Nanobody design against a Pseudaeromonas glutaredoxin

The target is a GrxA family glutaredoxin from Pseudaeromonas.

Target sequence: MEKVTIYGKPMCPYCDMAVSVCRQKGFEFEYIDIFAKQMSIADLHDIVGKPVRTVPQIFVGDQHIGGYTDFAAWLTEQGQA

Starting nanobody, numbered sequentially along the chain: QVQLVESGGGLVQAGGSLRLSCTASGYISSFHLEAWYRQAPGKERELVAAILNSGNTIYADSVKGRFTISRDNTKNTVSLQMDSLKPEDTAVYYCNALPGEYEGFGADAFWGQGTQVTVSS

All structures and binding outcomes here come from prediction, and none has been checked by experiment.

The first variant makes Y59G in the binder's CDR2 and F105G in CDR3. Neither aromatic residue has assignable contacts, because the starting design has no reliable pose. Predicted target affinity is similar to that of the start. The pose stays uncertain, so little can be inferred about either ring. The start remains the template, meaning the best design so far, on which each variant is built.

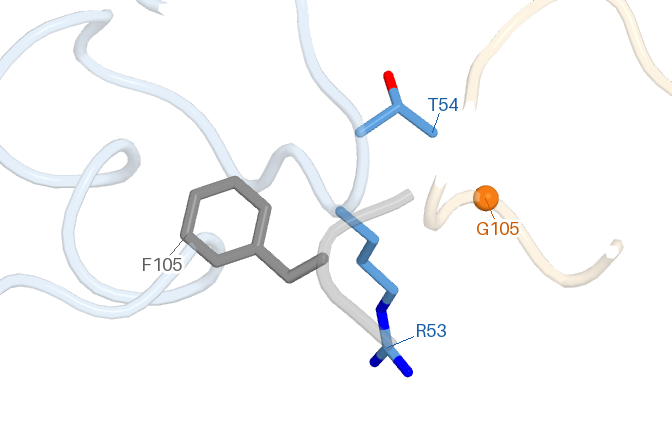
F105G near target R53 and T54, with the old binder laid onto the new pose, the old side chain gray, the new residue orange and the target's residues blue. In every panel, a dashed line is a polar contact in that particular model; some don't hold up in repeat predictions, and the text doesn't count them.

Y102G removes a CDR3 tyrosine whose contacts are likewise unknown. With it in place, predicted binding is stronger than for the template. The nanobody now takes a defined pose, with G102 just grazing target Y14, T54 and V55. Glycine offers little contact itself, so it may help by removing an obstructing ring or letting the loop bend. Y102G is carried forward.

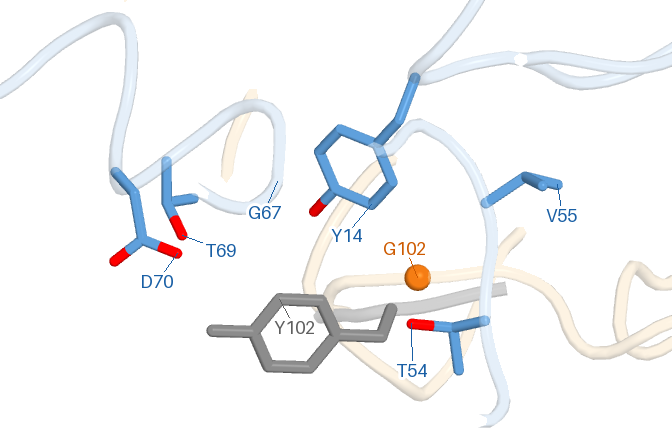
Y102G with target Y14, T54, V55 and nearby residues.

L33W enlarges a CDR1 leucine that rests against target P13, Y14 and M17. The model suggests that this severely hinders recognition of the target. No reliable pose remains, probably because the indole is too bulky for the space that leucine fills on this hydrophobic helical patch. The template keeps L33.

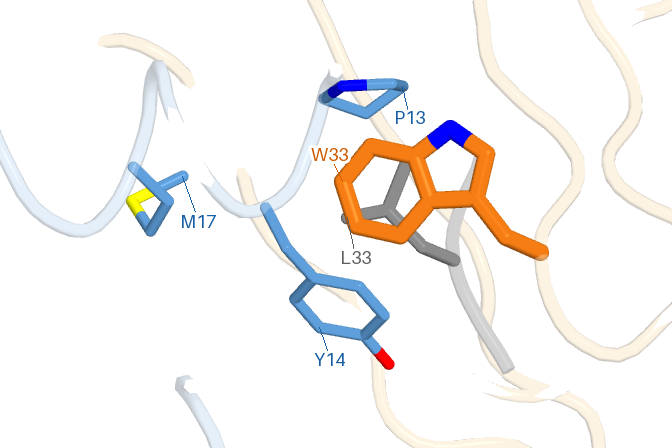
L33W with target P13, Y14 and M17.

L33I exchanges the same leucine, on target P13, Y14 and M17, for its isomer. Compared with the template, the predicted binding outcome is a loss. The pose again becomes uncertain. Since size and hydrophobicity hardly change, shape is the likely cause: isoleucine branches closer to the backbone and may not lie against the patch as leucine does.

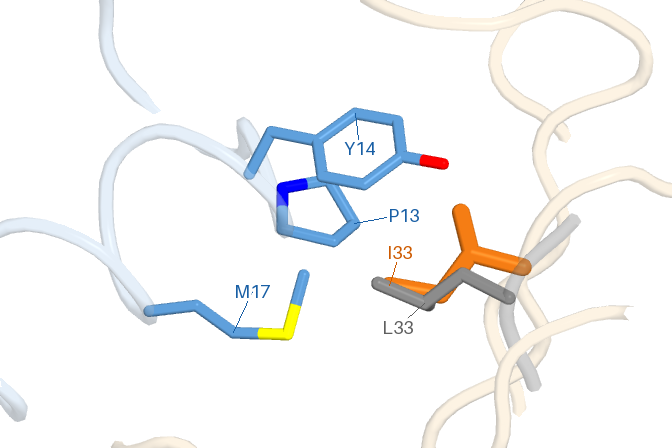
L33I with target P13, Y14 and M17.

G100S adds a small polar side chain at a CDR3 position that only brushes target Y14. The model says this leaves the interface about as strong as the template's. S100 makes the same marginal contact, suggesting that serine fits but finds nothing useful to do. The template is unchanged.

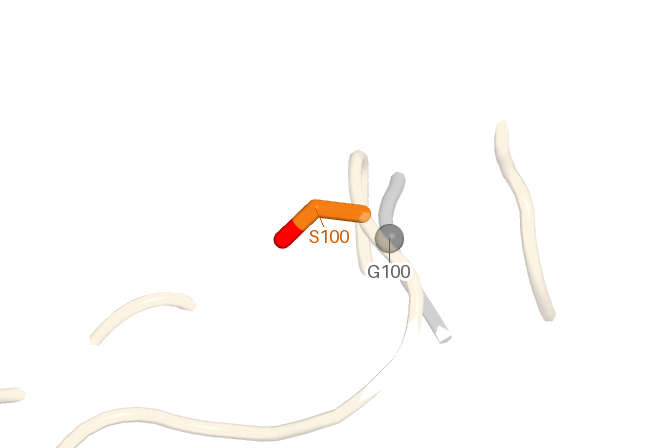
G100S, with no target residue near enough to draw.

L52F and F105Y are tried together. In CDR2, L52 lies against target M17, while in CDR3, F105 sits among target I34, S40, I41 and L44. With this pair, predicted binding comes out weaker than for the template. The nanobody can no longer be placed reliably. A ring at 52 could crowd the methionine, or the added hydroxyl at 105 could be unwelcome in largely nonpolar surroundings, but the two effects cannot be separated.

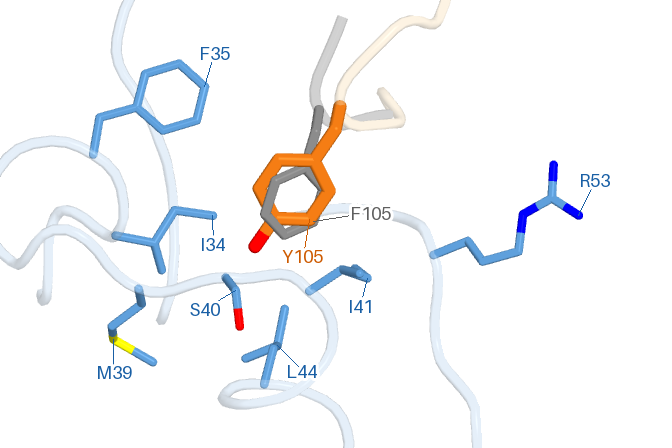
F105Y with target I34, F35, M39, S40, I41, L44 and R53.

Y59S shrinks a CDR2 residue that has a backbone hydrogen bond with target Q24. The variant's predicted affinity is similar to the template's. S59 keeps that bond, and binder H32 gains one to target Y14 without a clear benefit. The ring at 59 appears dispensable, as fits a contact made through the backbone. The substitution is not adopted.

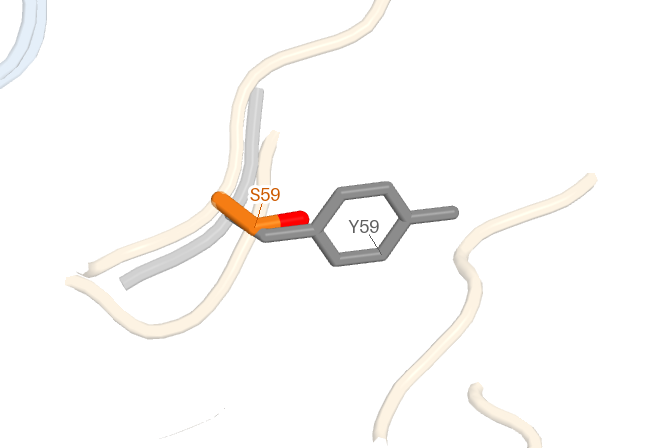
Y59S, with no target residue within drawing distance.

The next variant pairs I58F in CDR2 with L98I in CDR3. Binder I58 contacts target M17 and Y68, and binder L98 contacts target Y14. With both in place, predicted binding is much stronger than for the template. F58 lies against target M17 and S20, I98 reaches target P13 as well as Y14, and binder G100 gains a backbone hydrogen bond to that tyrosine. Fuller coverage of the helix plausibly explains the gain, though neither substitution can be credited alone. Both enter the template.

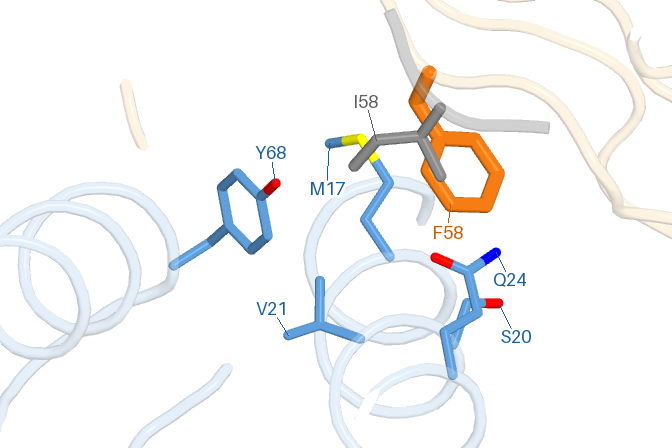
I58F with target M17, S20, V21, Q24 and Y68.

E103L and F105I both alter CDR3. E103 contacts target K9 and C12, forms a salt bridge with the lysine and shares a main-chain hydrogen bond with target V55. F105 touches target I34, S40, I41, L44 and R53. The model suggests that the pair enhances recognition of the target, and both are carried forward.

L103 gives up the salt bridge but keeps the other contacts. I105 settles against target I34, F35, I41, R53 and T54, with backbone hydrogen bonds to target K9 and R53. Elsewhere, binder L47 meets target M17, and binder F58 and Y59 engage target Q24. The smaller residue at 105 may let the backbone approach closely enough to repay the lost charge pair, although its share of the gain is not isolated.

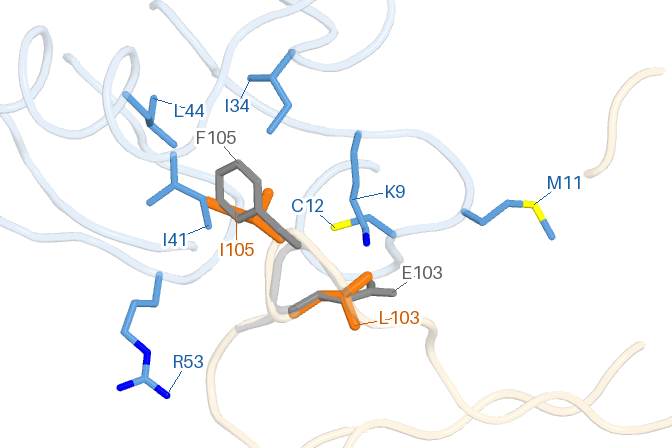
E103L and F105I with target K9, M11, C12, I34, I41, L44 and R53.

A109G removes a CDR3 methyl group at a position in slight contact with target M11 and P13. Against the template, the predicted binding outcome is a gain. G109 has no consistent target contact, but binder D108 now forms a salt bridge with target K9. Binder F58 loses its contact with target Q24, and binder G104 its backbone hydrogen bond to target K9. The benefit seems indirect, perhaps because glycine lets the neighboring aspartate turn toward the lysine. A109G joins the template.

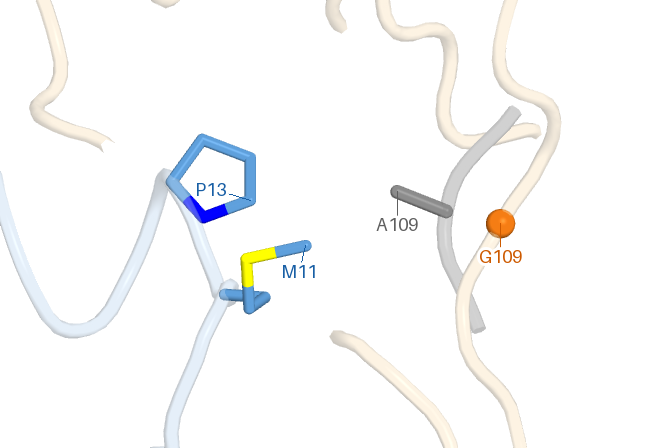
A109G with target M11 and P13.

L103T and I105G trim two CDR3 side chains. L103 rests on target K9 and C12, and I105 on target I34, F35, I41, R53 and T54. The model says the pair greatly weakens the interface. T103 has no stable contact, G105 makes only a main-chain hydrogen bond with target V55, and binder A107 loses its backbone bond to target K9. That valine previously paired with binder 103, so the loop appears to slip when its hydrophobic anchors are removed. Neither substitution is kept.

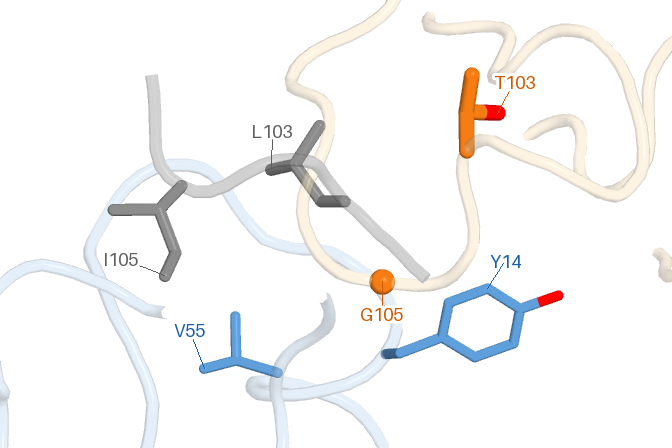
L103T and I105G with target Y14 and V55, the old binder laid onto the new pose.

G104F puts a ring on the intervening glycine, which only skims target K9, R53 and T54. With it, predicted binding comes out about equal to the template's. F104 lies against target R53 and T54, while binder I105 loses contact with target I41. The gain and loss may cancel, and the template keeps its glycine.

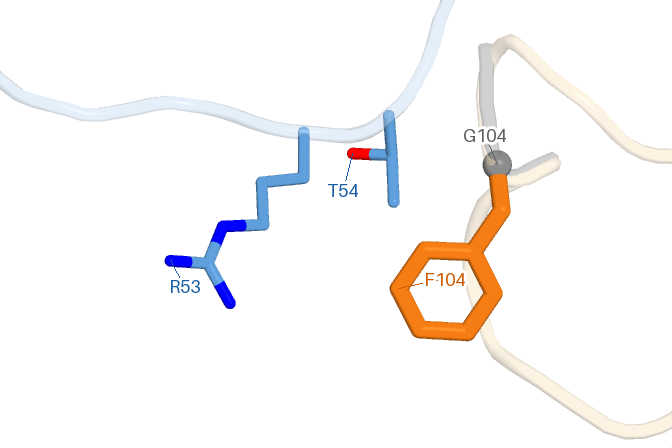
G104F with target R53 and T54.

G104P restricts the backbone at the same position, beside target K9, R53 and T54. Predicted affinity for this variant is similar to the template's. Proline makes the same faint contacts, and binder I105 again parts from target I41. The loop apparently does not need glycine's flexibility here, but the template stays as it is.

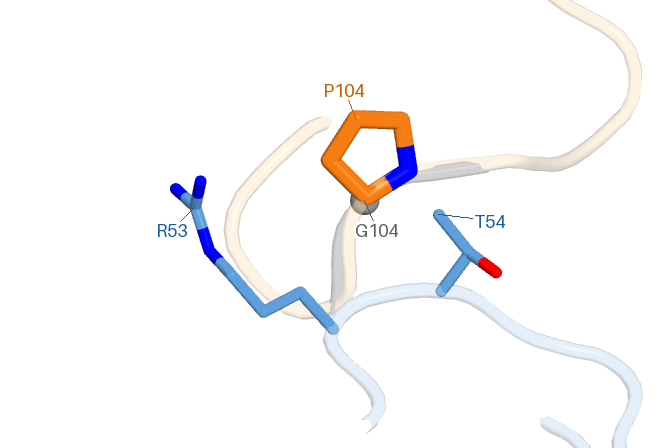
G104P with target R53 and T54.

L103N and G104A change the leucine on target K9 and C12 and the lightly engaged glycine next to it. With both in place, predicted binding is about the same as for the template. N103 retains target C12 and the main-chain bond to target V55, while A104 remains peripheral. Binder I105 loses its backbone bond to target K9, and binder D108 gains contact with target M11. A polar residue thus seems tolerable at 103 if the backbone pairing survives. Neither substitution is adopted.

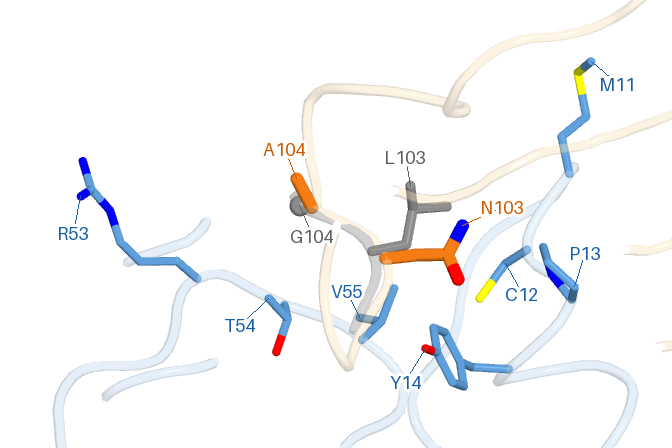
L103N and G104A with target M11, C12, P13, Y14, R53, T54 and V55.

F58W enlarges the CDR2 ring on target M17 and S20, and L103I reshapes the side chain on target K9 and C12. The model suggests that together they hinder recognition of the target. Both new residues keep the old contacts, and binder I105 loses its backbone bond to target K9. The preceding variant loses that bond without penalty, so the contacts do not explain this result. The template is retained.

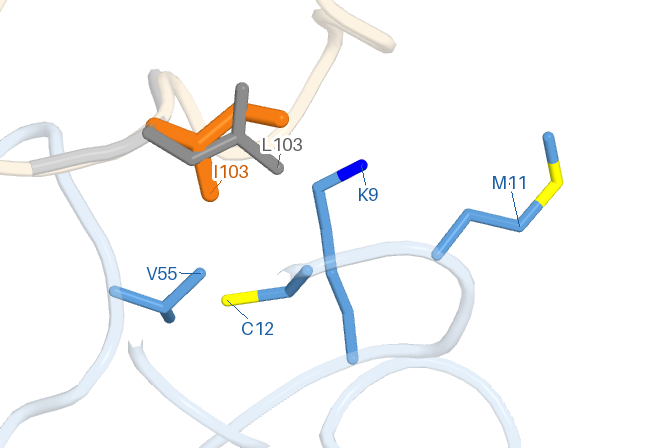
L103I with target K9, M11, C12 and V55.

I105V shortens the CDR3 residue on the patch around target I34, F35 and I41, while D108N neutralizes the salt-bridge partner of target K9. Relative to the template, the predicted binding outcome is a wash. V105 keeps both backbone bonds and all its packing except against target R53. N108 only brushes target K9 and M11. The salt bridge therefore looks dispensable, which also makes it doubtful as the whole explanation for A109G. The pair is not carried forward.

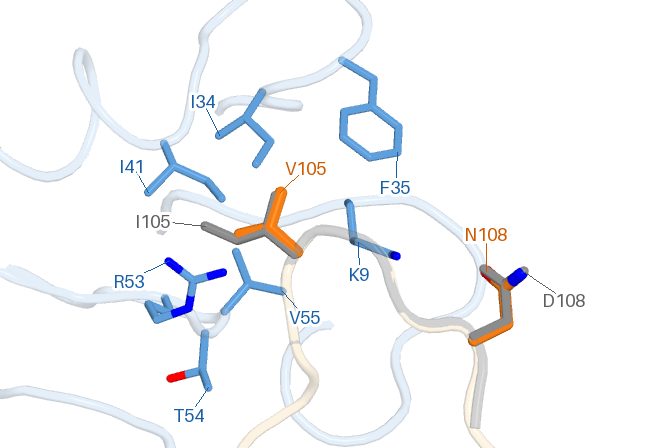
I105V and D108N with target K9, I34, F35, I41, R53, T54 and V55.

A35H replaces a small residue at the end of CDR1 that lightly touches target P13. According to the model, this sharply weakens the interface. H35 makes fuller contact with the proline and no other contact is lost, so the cause is not evident. The imidazole may be crowded, or buried without a hydrogen-bond partner. Alanine stays.

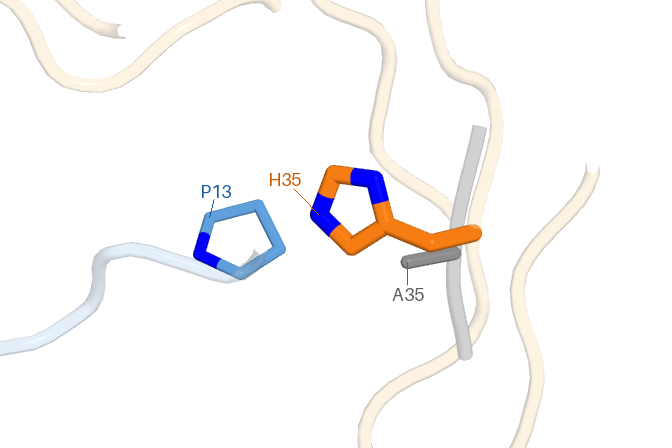
A35H with target P13.

L33P and G104P introduce prolines in CDR1 and CDR3. L33 covers target P13, Y14 and M17, whereas G104 only grazes target K9, R53 and T54. With these, predicted binding comes out far weaker than for the template. P33 holds only target Y14, and P104 stays marginal. Binder H32 and G100 lose their hydrogen bonds to that tyrosine, and binder I98 loses target P13. New contacts from binder A35 and L52 to the same helix do not compensate. Because G104P alone is neutral, L33P is the likely cause, through lost packing and perhaps a distorted backbone.

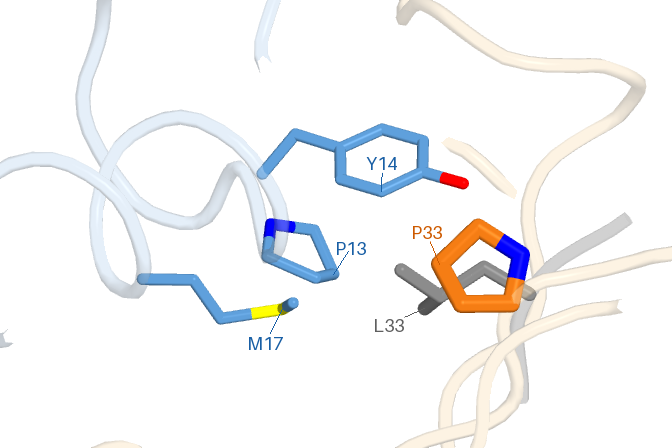
L33P with target P13, Y14 and M17.

G104D places a negative charge at the CDR3 position that skims target K9, R53 and T54. This variant has a predicted affinity similar to the template's. D104 remains in slight contact and forms no salt bridge with either basic residue, possibly because it faces solvent. It is not adopted.

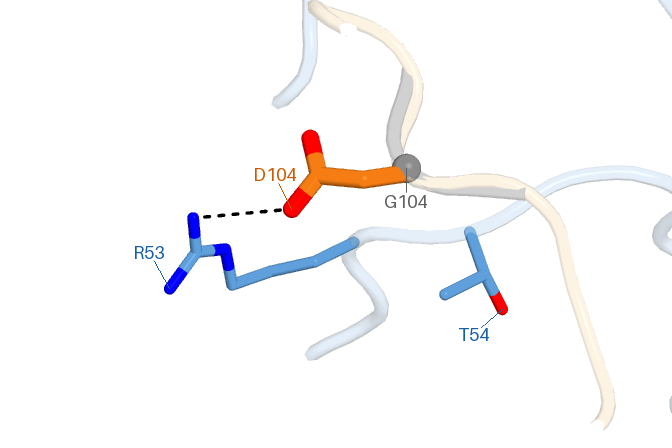
G104D with target R53 and T54.

The best design overall is the template reached with A109G, carrying I58F, L98I, Y102G, E103L, F105I and A109G. Its interface is confidently modeled, and its predicted binding is far better than that of the start.

Final sequence: QVQLVESGGGLVQAGGSLRLSCTASGYISSFHLEAWYRQAPGKERELVAAILNSGNTFYADSVKGRFTISRDNTKNTVSLQMDSLKPEDTAVYYCNAIPGEGLGIGADGFWGQGTQVTVSS

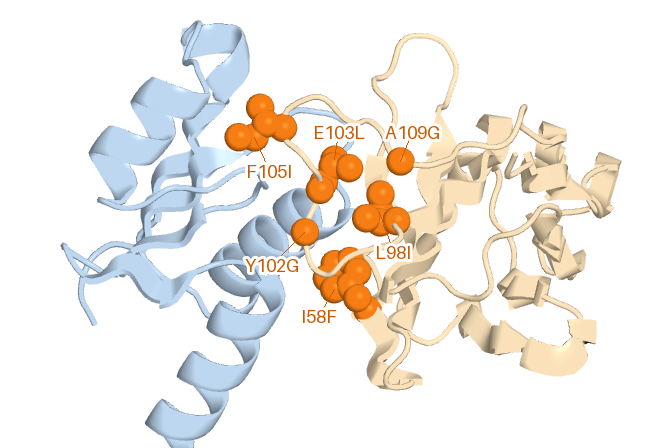
The final complex, with the target pale blue, the binder pale orange and side chains that differ from the start shown as orange spheres.

The predictions favor a binder that covers target P13, Y14 and M17 with closely fitted hydrophobic side chains. Leucine at binder 33 is preferred to tryptophan, isoleucine and apparently proline. F58 and I98 are favored as a pair, and small alanine suits position 35 far better than histidine. Binder H32 and G100 add hydrogen bonds to target Y14. The framework extends this surface, with Y37 and L47 around target D16, R45 and W111 on target M11, and D61 on target Q24.

In CDR3, the predictions favor main-chain pairing of binder 103 and 105 with target V55 and R53, and a compact aliphatic residue at 105, isoleucine or valine, against target I34, F35 and I41. Leucine suits 103, with asparagine tolerated. Glycine is favored at 102 and 109 despite making little or no contact. Position 104 accepts varied side chains without benefit, and a salt bridge to target K9 appears optional. Besides changing L33 or placing histidine at 35, the things to avoid are stripping the hydrophobic side chains from 103 and 105 together, and the pairs L52F with F105Y and F58W with L103I, whose members are not tested separately.